# Substitutions in a nanobody directed at a Treponema UPF0033 protein

A glutamate on a helix of the target, a UPF0033 domain-containing protein from Treponema, stands out at this site: four side chains of the starting nanobody gather around it. The rest of the site runs along that helix and over the neighbouring strands and loops. All structures and binding effects described here are inferred by computation rather than observed.

Target sequence: MEDYTVDARGLSCPEPVVRTKKAFDAHQNFTVLVDNETSKENVIRFCDKMKAKTAVSADGSDWKISVSK

Starting nanobody: EVQLVESGGGVVQPGGSLRLSCAASGFAISRSRMYWYRQAAGIERELIASIRRGDKTHYVDSVKGRFTISRDNSENTMYLQMNSLRAEDTGLYYCAKFRGDSAVIVYGNLDDYYVWGQGTLVTVSS

Backbone model:
């Protein structure tokens, strides 16, 4: 129960990144769920800007982005 | 081993059309997540469109209705049909393949998630 998850599926710009930023400010490790390529791109670019490590996997239109500071 | 070669770029007037090709080798395009990106001078690469298994497609809002991504699995080639071109579409166009079927753990760089082609230049000018 220690892993924090941001479920941003169904949300449009800018909400996936806004929620990712909030999680980044509060947690050392967390996961972001998005359901489209644009949201995936934006979340990963935010994490890159913040120099966080990411691991990305895809399932259909869904993306799981694991983030660690 | 895995290689992507873009072609079809050129100079075109506003309102014109171009079709870009991305010839793939070393893997089957039919089973891969494939992408078109573009890069204008001084700007980061921008996602344009993607296609995956079952011909499921995605387009960014700026190209919806004007661009069509497709592929010919027998030729192992992906295409981007670009219609109603605008000056803002000028840039270097890259095709890309998502690496592997599993998670890719990379340190802070979007470029590491993909295999990239060399790019083909599209110039839209009057």
């Amino acid at each position: 129960m220690e892993d924090y998850t941001v479920d941003a599926r169904g949300l449009s710009c800018p909400e996936p990144v806004v929620r990712t930023k909030k999680a980044f400010d509060a947690h050392q490790n967390f996961t972001v769920l998005v359901d489209n390529e644009t949201s995936k791109e934006n979340v990963i670019r935010f994490c890159d800007k913040m120099k966080a490590k990411t691991a990305v996997s895809a399932d259909g239109s869904d993306w799981k982005i694991s983030v660690s500071k | 081993e895995v290689q992507l070669v873009e072609s079809g770029g050129g100079v075109v007037q506003p309102g014109g059309s171009l079709r870009l090709s991305c010839a793939a080798s070393g893997f089957a395009i039919s089973r891969s997540r494939m992408y078109w990106y573009r890069q204008a001078a001084g700007i980061e690469r921008e996602l344009i469109a993607s296609i995956r298994r079952g011909d499921k497609t995605h387009y960014v809002d700026s190209v919806k209705g004007r661009f069509t991504i497709s592929r010919d699995n027998s030729e192992n080639t992906m295409y981007l049909q670009m219609n109603s071109l605008r000056a803002e579409d000028t840039g270097l166009y890259y095709c890309a393949k998502f690496r592997g079927d599993s998670a890719v753990i990379v340190y802070g760089n979007l470029d590491d998630y993909y295999v990239w082609g060399q790019g083909t230049l599209v110039t839209v000018s009057s």

Numbering is sequential along each chain and follows no antibody scheme. The glutamate is target E37, contacted by binder Y35, L47, S50 and H58. The nanobody's framework also meets target E41 and R45, while CDR3 spans helix and strand. Each step substitutes binder residues in the current lead, initially the starting design.

## Step 1: G to S at position 108

G108 in CDR3 only grazes target K53. With serine, the design ranks far lower and is set aside. No reliable binding pose emerges, and so faint an original contact does not explain the loss.

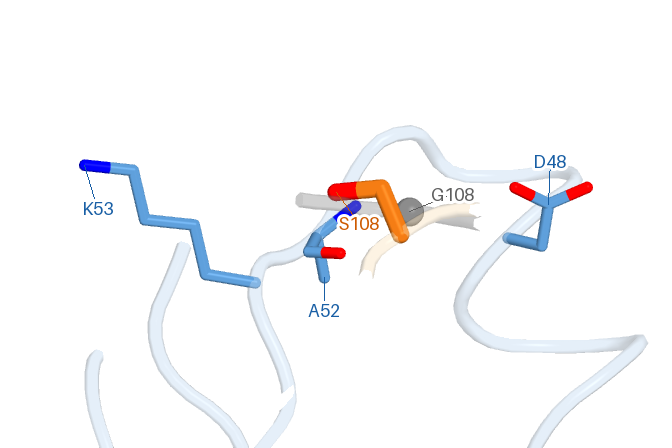
G to S at position 108, overlaid on the earlier pose, with the old residue gray, the new one orange and target D48, A52 and K53 blue. Dashes in these pictures mark polar contacts in a single prediction; the text follows the consensus of the predictions, so the two can differ.

## Step 2: R to Y at position 33

R33 in CDR1 rests against target A58 and W63 and hydrogen-bonds to the G60 backbone. Tyrosine underperforms heavily in silico, leaving the lead unchanged. The variant cannot be placed with confidence, perhaps because a rigid ring cannot reproduce arginine's flexible reach to that backbone.

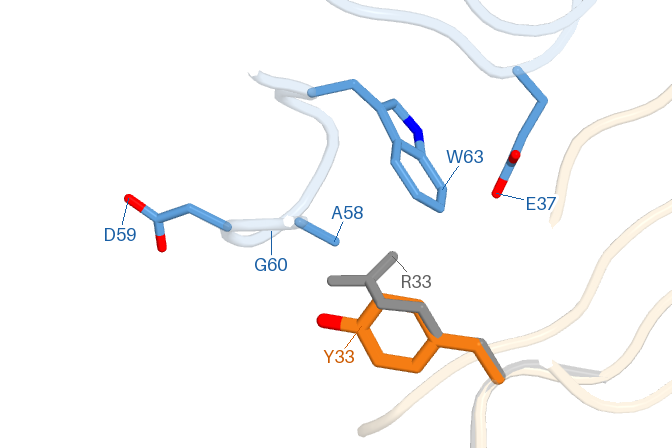
R to Y at position 33, overlaid on the earlier pose beside target A58, G60 and W63.

## Step 3: R to H at position 33, V to Q at position 106

R33 bonds to the target G60 backbone, whereas V106 in CDR3 just brushes target T54. The pair ranks far lower and is dropped. No dependable complex is predicted. Losing arginine is a plausible cause, although the glutamine may contribute.

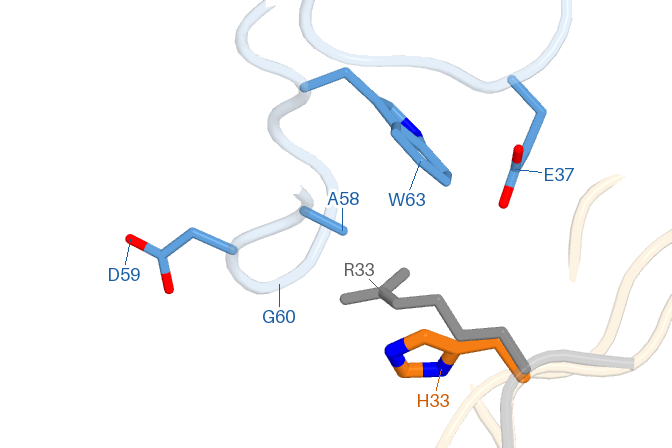
R to H at position 33, overlaid on the earlier pose near target A58, G60 and W63.

## Step 4: H to Y at position 58, Y to R at position 107, G to S at position 108

H58 in CDR2 lies against target E37 and hydrogen-bonds to T38. In CDR3, Y107 leans on target K53, which G108 grazes. The combination outperforms the starting design in silico and becomes the current lead.

Y58 keeps histidine's contacts and adds target N36, while S108 makes only faint contacts. R107 and I105 form backbone-to-backbone hydrogen bonds with target T54 and V56, respectively, and binder V104 and V106 replace I105 against target A55. Pairing with the target strand may explain the gain, but no single substitution can be credited. The serine that fared poorly alone is tolerated in this company.

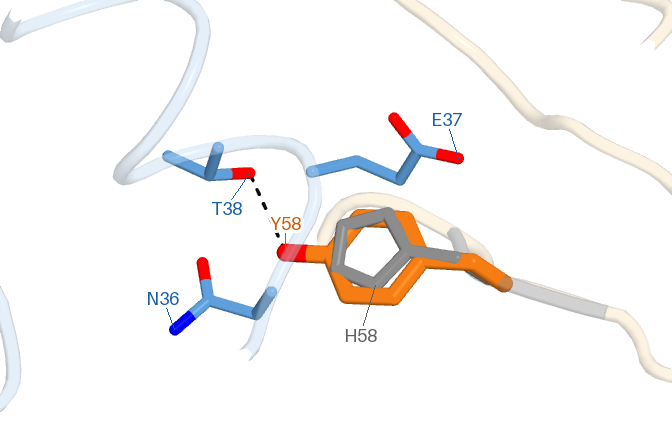
H to Y at position 58, with target N36, E37 and T38.

## Step 5: F to W at position 98, L to I at position 110

In CDR3, F98 contacts target W63, while L110 sits against target E41, I44 and R45 and bonds through its backbone to D48. This variant ranks higher, and both substitutions are carried forward.

W98 reaches target V56 as well as W63, and I110 retains the helix packing without the D48 bond. The I105 backbone bond and the packing of V104 and V106 also lapse. Broader nonpolar coverage by the indole may compensate, though its effect is not isolated.

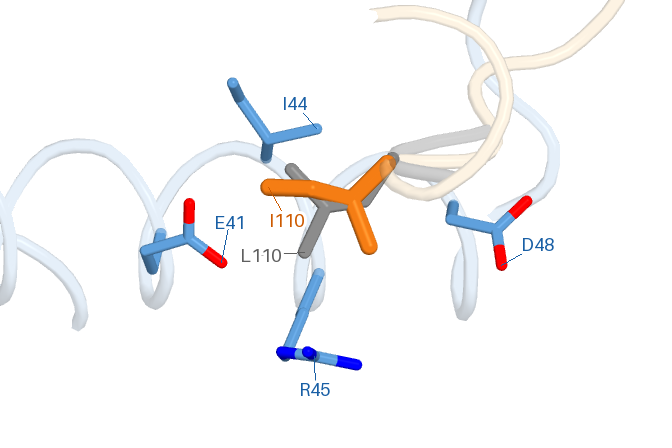
L to I at position 110, with target E41, I44, R45 and D48.

## Step 6: R to H at position 52

R52 in CDR2 lies against target G60. Histidine ranks lower, so arginine stays. H52 has no persistent target contact, probably because it is too short to reach the loop.

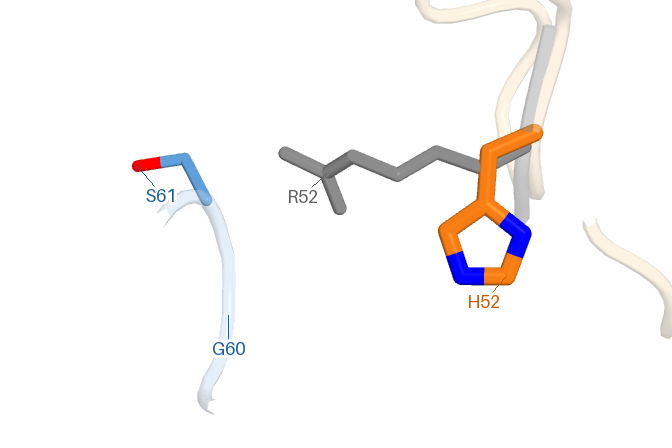
R to H at position 52, with target G60 and S61.

## Step 7: Y to H at position 58

Y58 touches target N36 and E37 and hydrogen-bonds to T38. The reversion ranks about level with the current lead, which keeps tyrosine. H58 loses target N36 but preserves the other contacts, and binder S50 gains packing against E37. Either polar ring appears sufficient here.

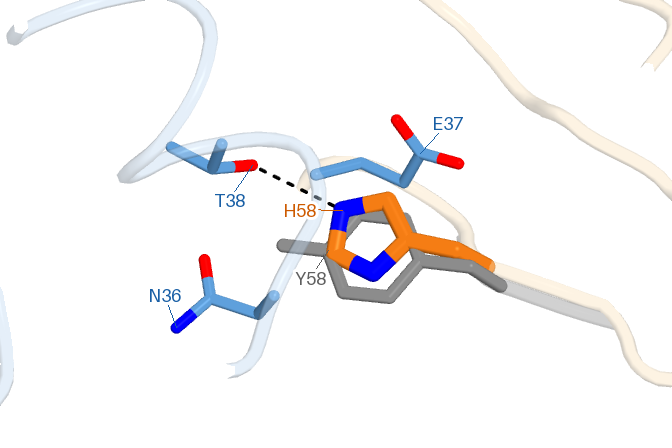
Y to H at position 58, beside target N36, E37 and T38.

## Step 8: Y to N at position 58, V to H at position 104, R to E at position 107

Y58 contacts target N36 through T38. In CDR3, V104 skims target T54 and A55, and R107 skims target K51 through K53. The variant underperforms severely in silico and is discarded. It has no credible pose. Loss of the ring, added bulk beside the strand and charge reversal could each contribute.

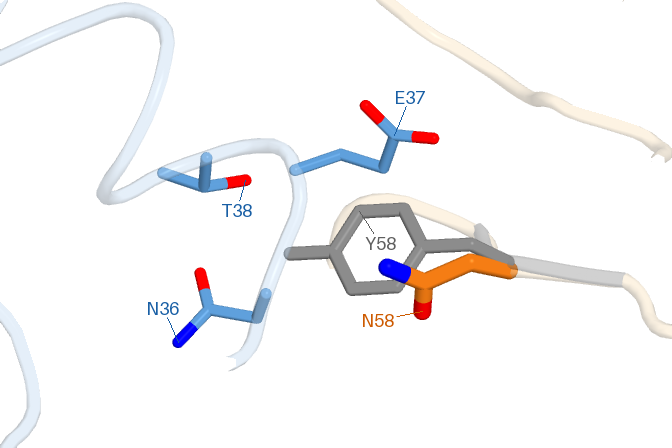
Y to N at position 58, overlaid on the earlier pose with target N36, E37 and T38.

## Step 9: Y to I at position 35, S to R at position 102, Y to F at position 114

Y35 in CDR1 packs against and hydrogen-bonds to target E37. In CDR3, S102 grazes target V56, and Y114 hydrogen-bonds to target K40 and E41. Ranking far lower, this design is not kept. Its placement is uncertain. Removing two hydroxyls that serve charged target residues is a likely cost, which cannot be separated from that of the bulky arginine.

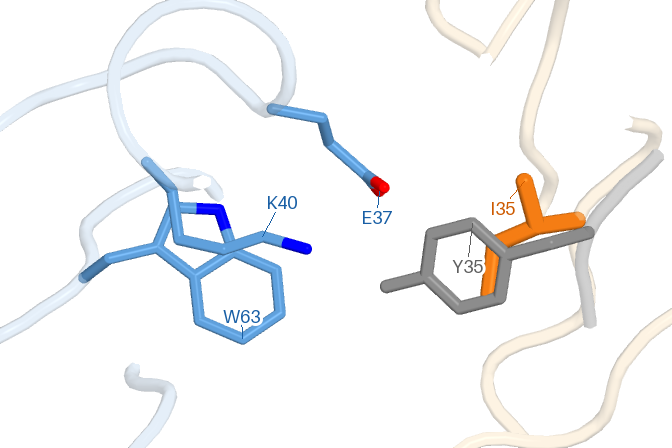
Y to I at position 35, with target E37, K40 and W63.

## Step 10: Y to R at position 58, V to I at position 106

Y58 covers target N36 through T38, while V106 now lightly touches target K53. The pair ranks far below the current lead, which stands. I106 packs against K53, but R58 merely brushes target S61, and binder R52 loses target G60. Abandoning the start of the helix probably outweighs the added packing.

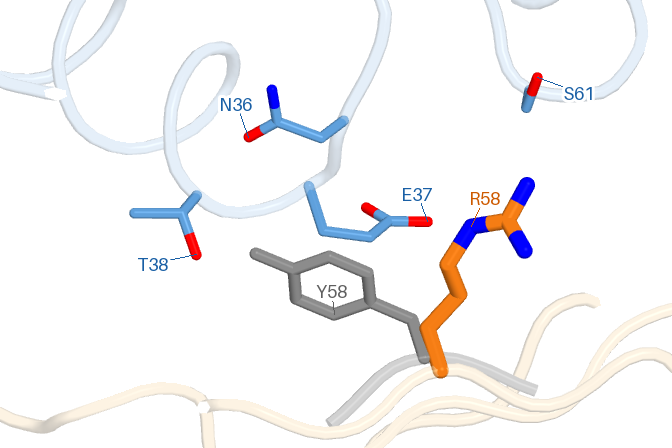
Y to R at position 58, with target N36, E37, T38 and S61.

## Step 11: I to W at position 105, Y to H at position 114

I105 in CDR3 scarcely meets target K53, whereas Y114 bonds to target K40 and E41. In silico, the variant underperforms by a wide margin and is dropped. No convincing pose is found. Histidine may fall short of the charged pair, or tryptophan may crowd the strand.

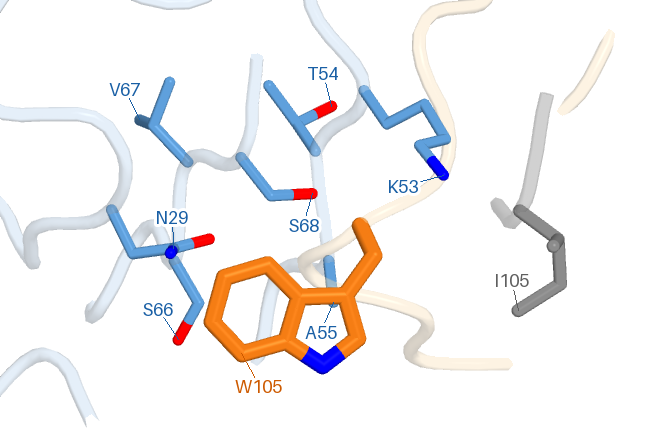
I to W at position 105, overlaid on the earlier pose near target K53, T54 and A55.

## Step 12: R to D at position 33, R to E at position 52

Both arginines contact target G60, and R33 also rests on target A58. The acidic replacements rank far lower and are not retained. The complex is not reliably modelled. Carboxylates cannot donate hydrogen bonds as arginine does, and they may be repelled by target E37 and D59.

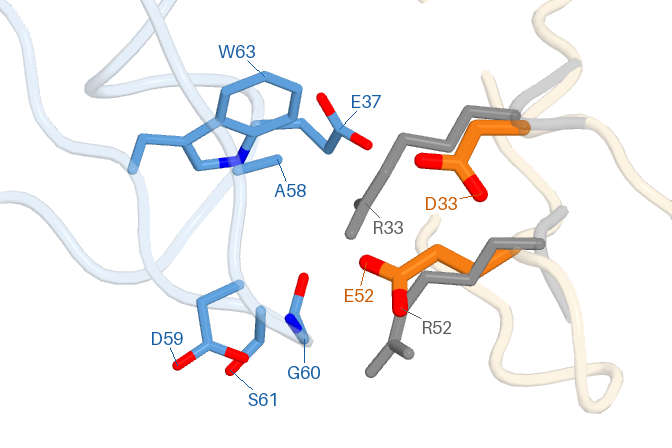
R to D at position 33 and R to E at position 52, overlaid on the earlier pose with target E37, A58, D59 and G60.

## Step 13: R to Y at position 107

In the current lead, R107 has only glancing contact with target K51, A52 and K53. Restoring tyrosine greatly underperforms in silico, so arginine remains. Y107 makes a backbone-to-backbone bond with target T54, but the pose shifts. Together with step 1, this suggests that Y107 combines poorly with S108.

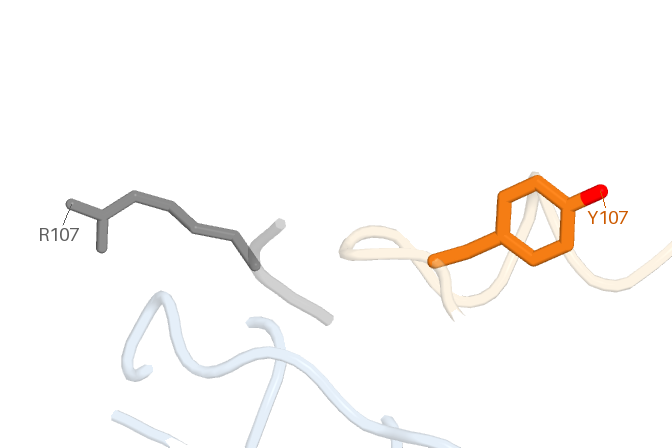
R to Y at position 107, with the earlier binder overlaid on the new pose.

## Step 14: R to P at position 33

R33 contacts target A58 and the G60 backbone. Proline ranks far lower and is rejected. The nanobody adopts a different pose, with P33 faintly touching target S12 and C13. As with the other replacements here, losing arginine's hold on the loop is a likely cause.

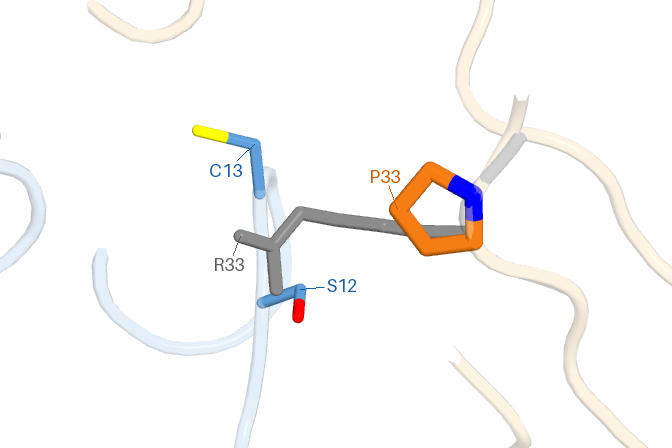
R to P at position 33 near target S12 and C13, with the earlier binder overlaid on the new pose.

## Step 15: S to Y at position 108

S108 now nestles against target C47 and D48. The tyrosine variant ranks far lower, and serine is kept. No trustworthy pose results, possibly because a large ring does not fit against this part of the helix.

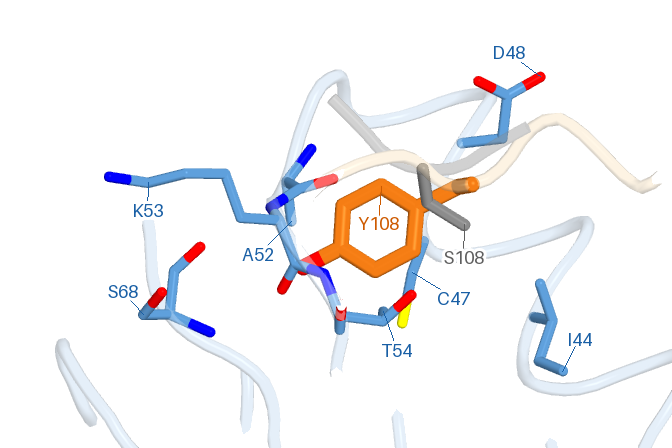
S to Y at position 108, overlaid on the earlier pose among target C47, D48, A52 and K53.

## Step 16: S to W at position 102

S102 makes marginal contact with target V56. Tryptophan underperforms sharply in silico, leaving the lead as it is. The variant lacks a well-defined pose, and its bulk may keep CDR3 from settling against the strand.

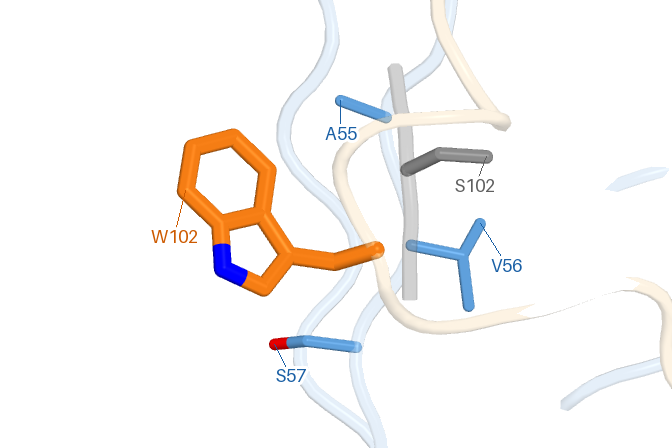
S to W at position 102, overlaid on the earlier pose beside target A55, V56 and S57.

## Step 17: S to G at position 102

The same serine, just touching target V56, is exchanged for glycine. The design ranks higher and becomes the current lead. G102 has no lasting target contact, but V104 now packs against target A55 and S57, and I105 regains its backbone bond with target V56. Glycine's small size or flexibility probably lets these neighbours approach the strand.

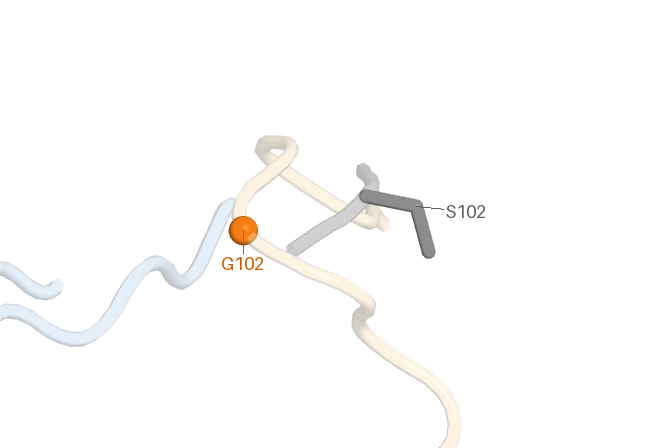
S to G at position 102, with the earlier binder overlaid on the new pose.

## Retained substitutions and the target's preferences

The lead from step 17 is the best design overall, ranking far higher than the start with a confidently predicted interface. It carries the new residues Y58, W98, G102, R107, S108 and I110.

Final nanobody: EVQLVESGGGVVQPGGSLRLSCAASGFAISRSRMYWYRQAAGIERELIASIRRGDKTYYVDSVKGRFTISRDNSENTMYLQMNSLRAEDTGLYYCAKWRGDGAVIVRSNIDDYYVWGQGTLVTVSS

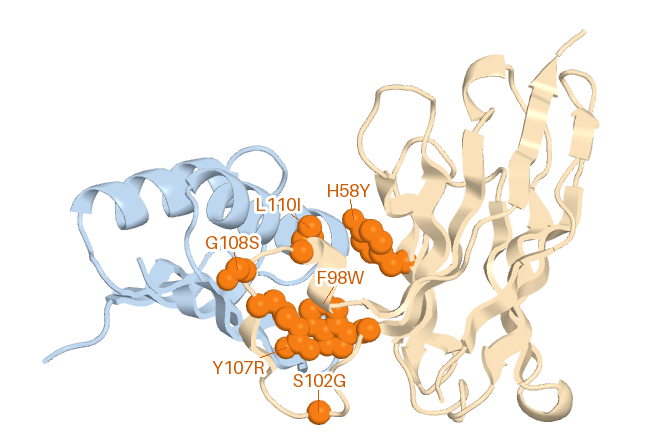
The final complex, with the target pale blue, the binder pale orange and side chains that differ from the start as orange spheres.

Along the target helix, the predictions favor hydrogen-bonding side chains: binder Y35 and S50 for target E37, Y114 for target K40 and E41, and tyrosine or histidine at position 58 for target T38. Binder I110 supplies aliphatic packing. Framework Y37, E44, R45 and L47 also engage the helix, though they are never varied.

At the target's G60 loop, the predictions favor arginine at binder positions 33 and 52. Along the strands, they favor a large aromatic at position 98 against target V56 and W63, and a CDR3 whose backbone pairs with target T54 and V56, with binder Y113 alongside. Glycine at 102 and arginine at 107 combined with serine at 108 appear to suit that arrangement.

The predictions disfavor replacing R33, shortening R52, placing bulky rings at 102 or 108, and combining Y107 with S108. Acidic residues facing the G60 loop, non-aromatic residues at 58 and loss of Y35 or Y114 also look unfavorable, although that evidence comes only from combined substitutions.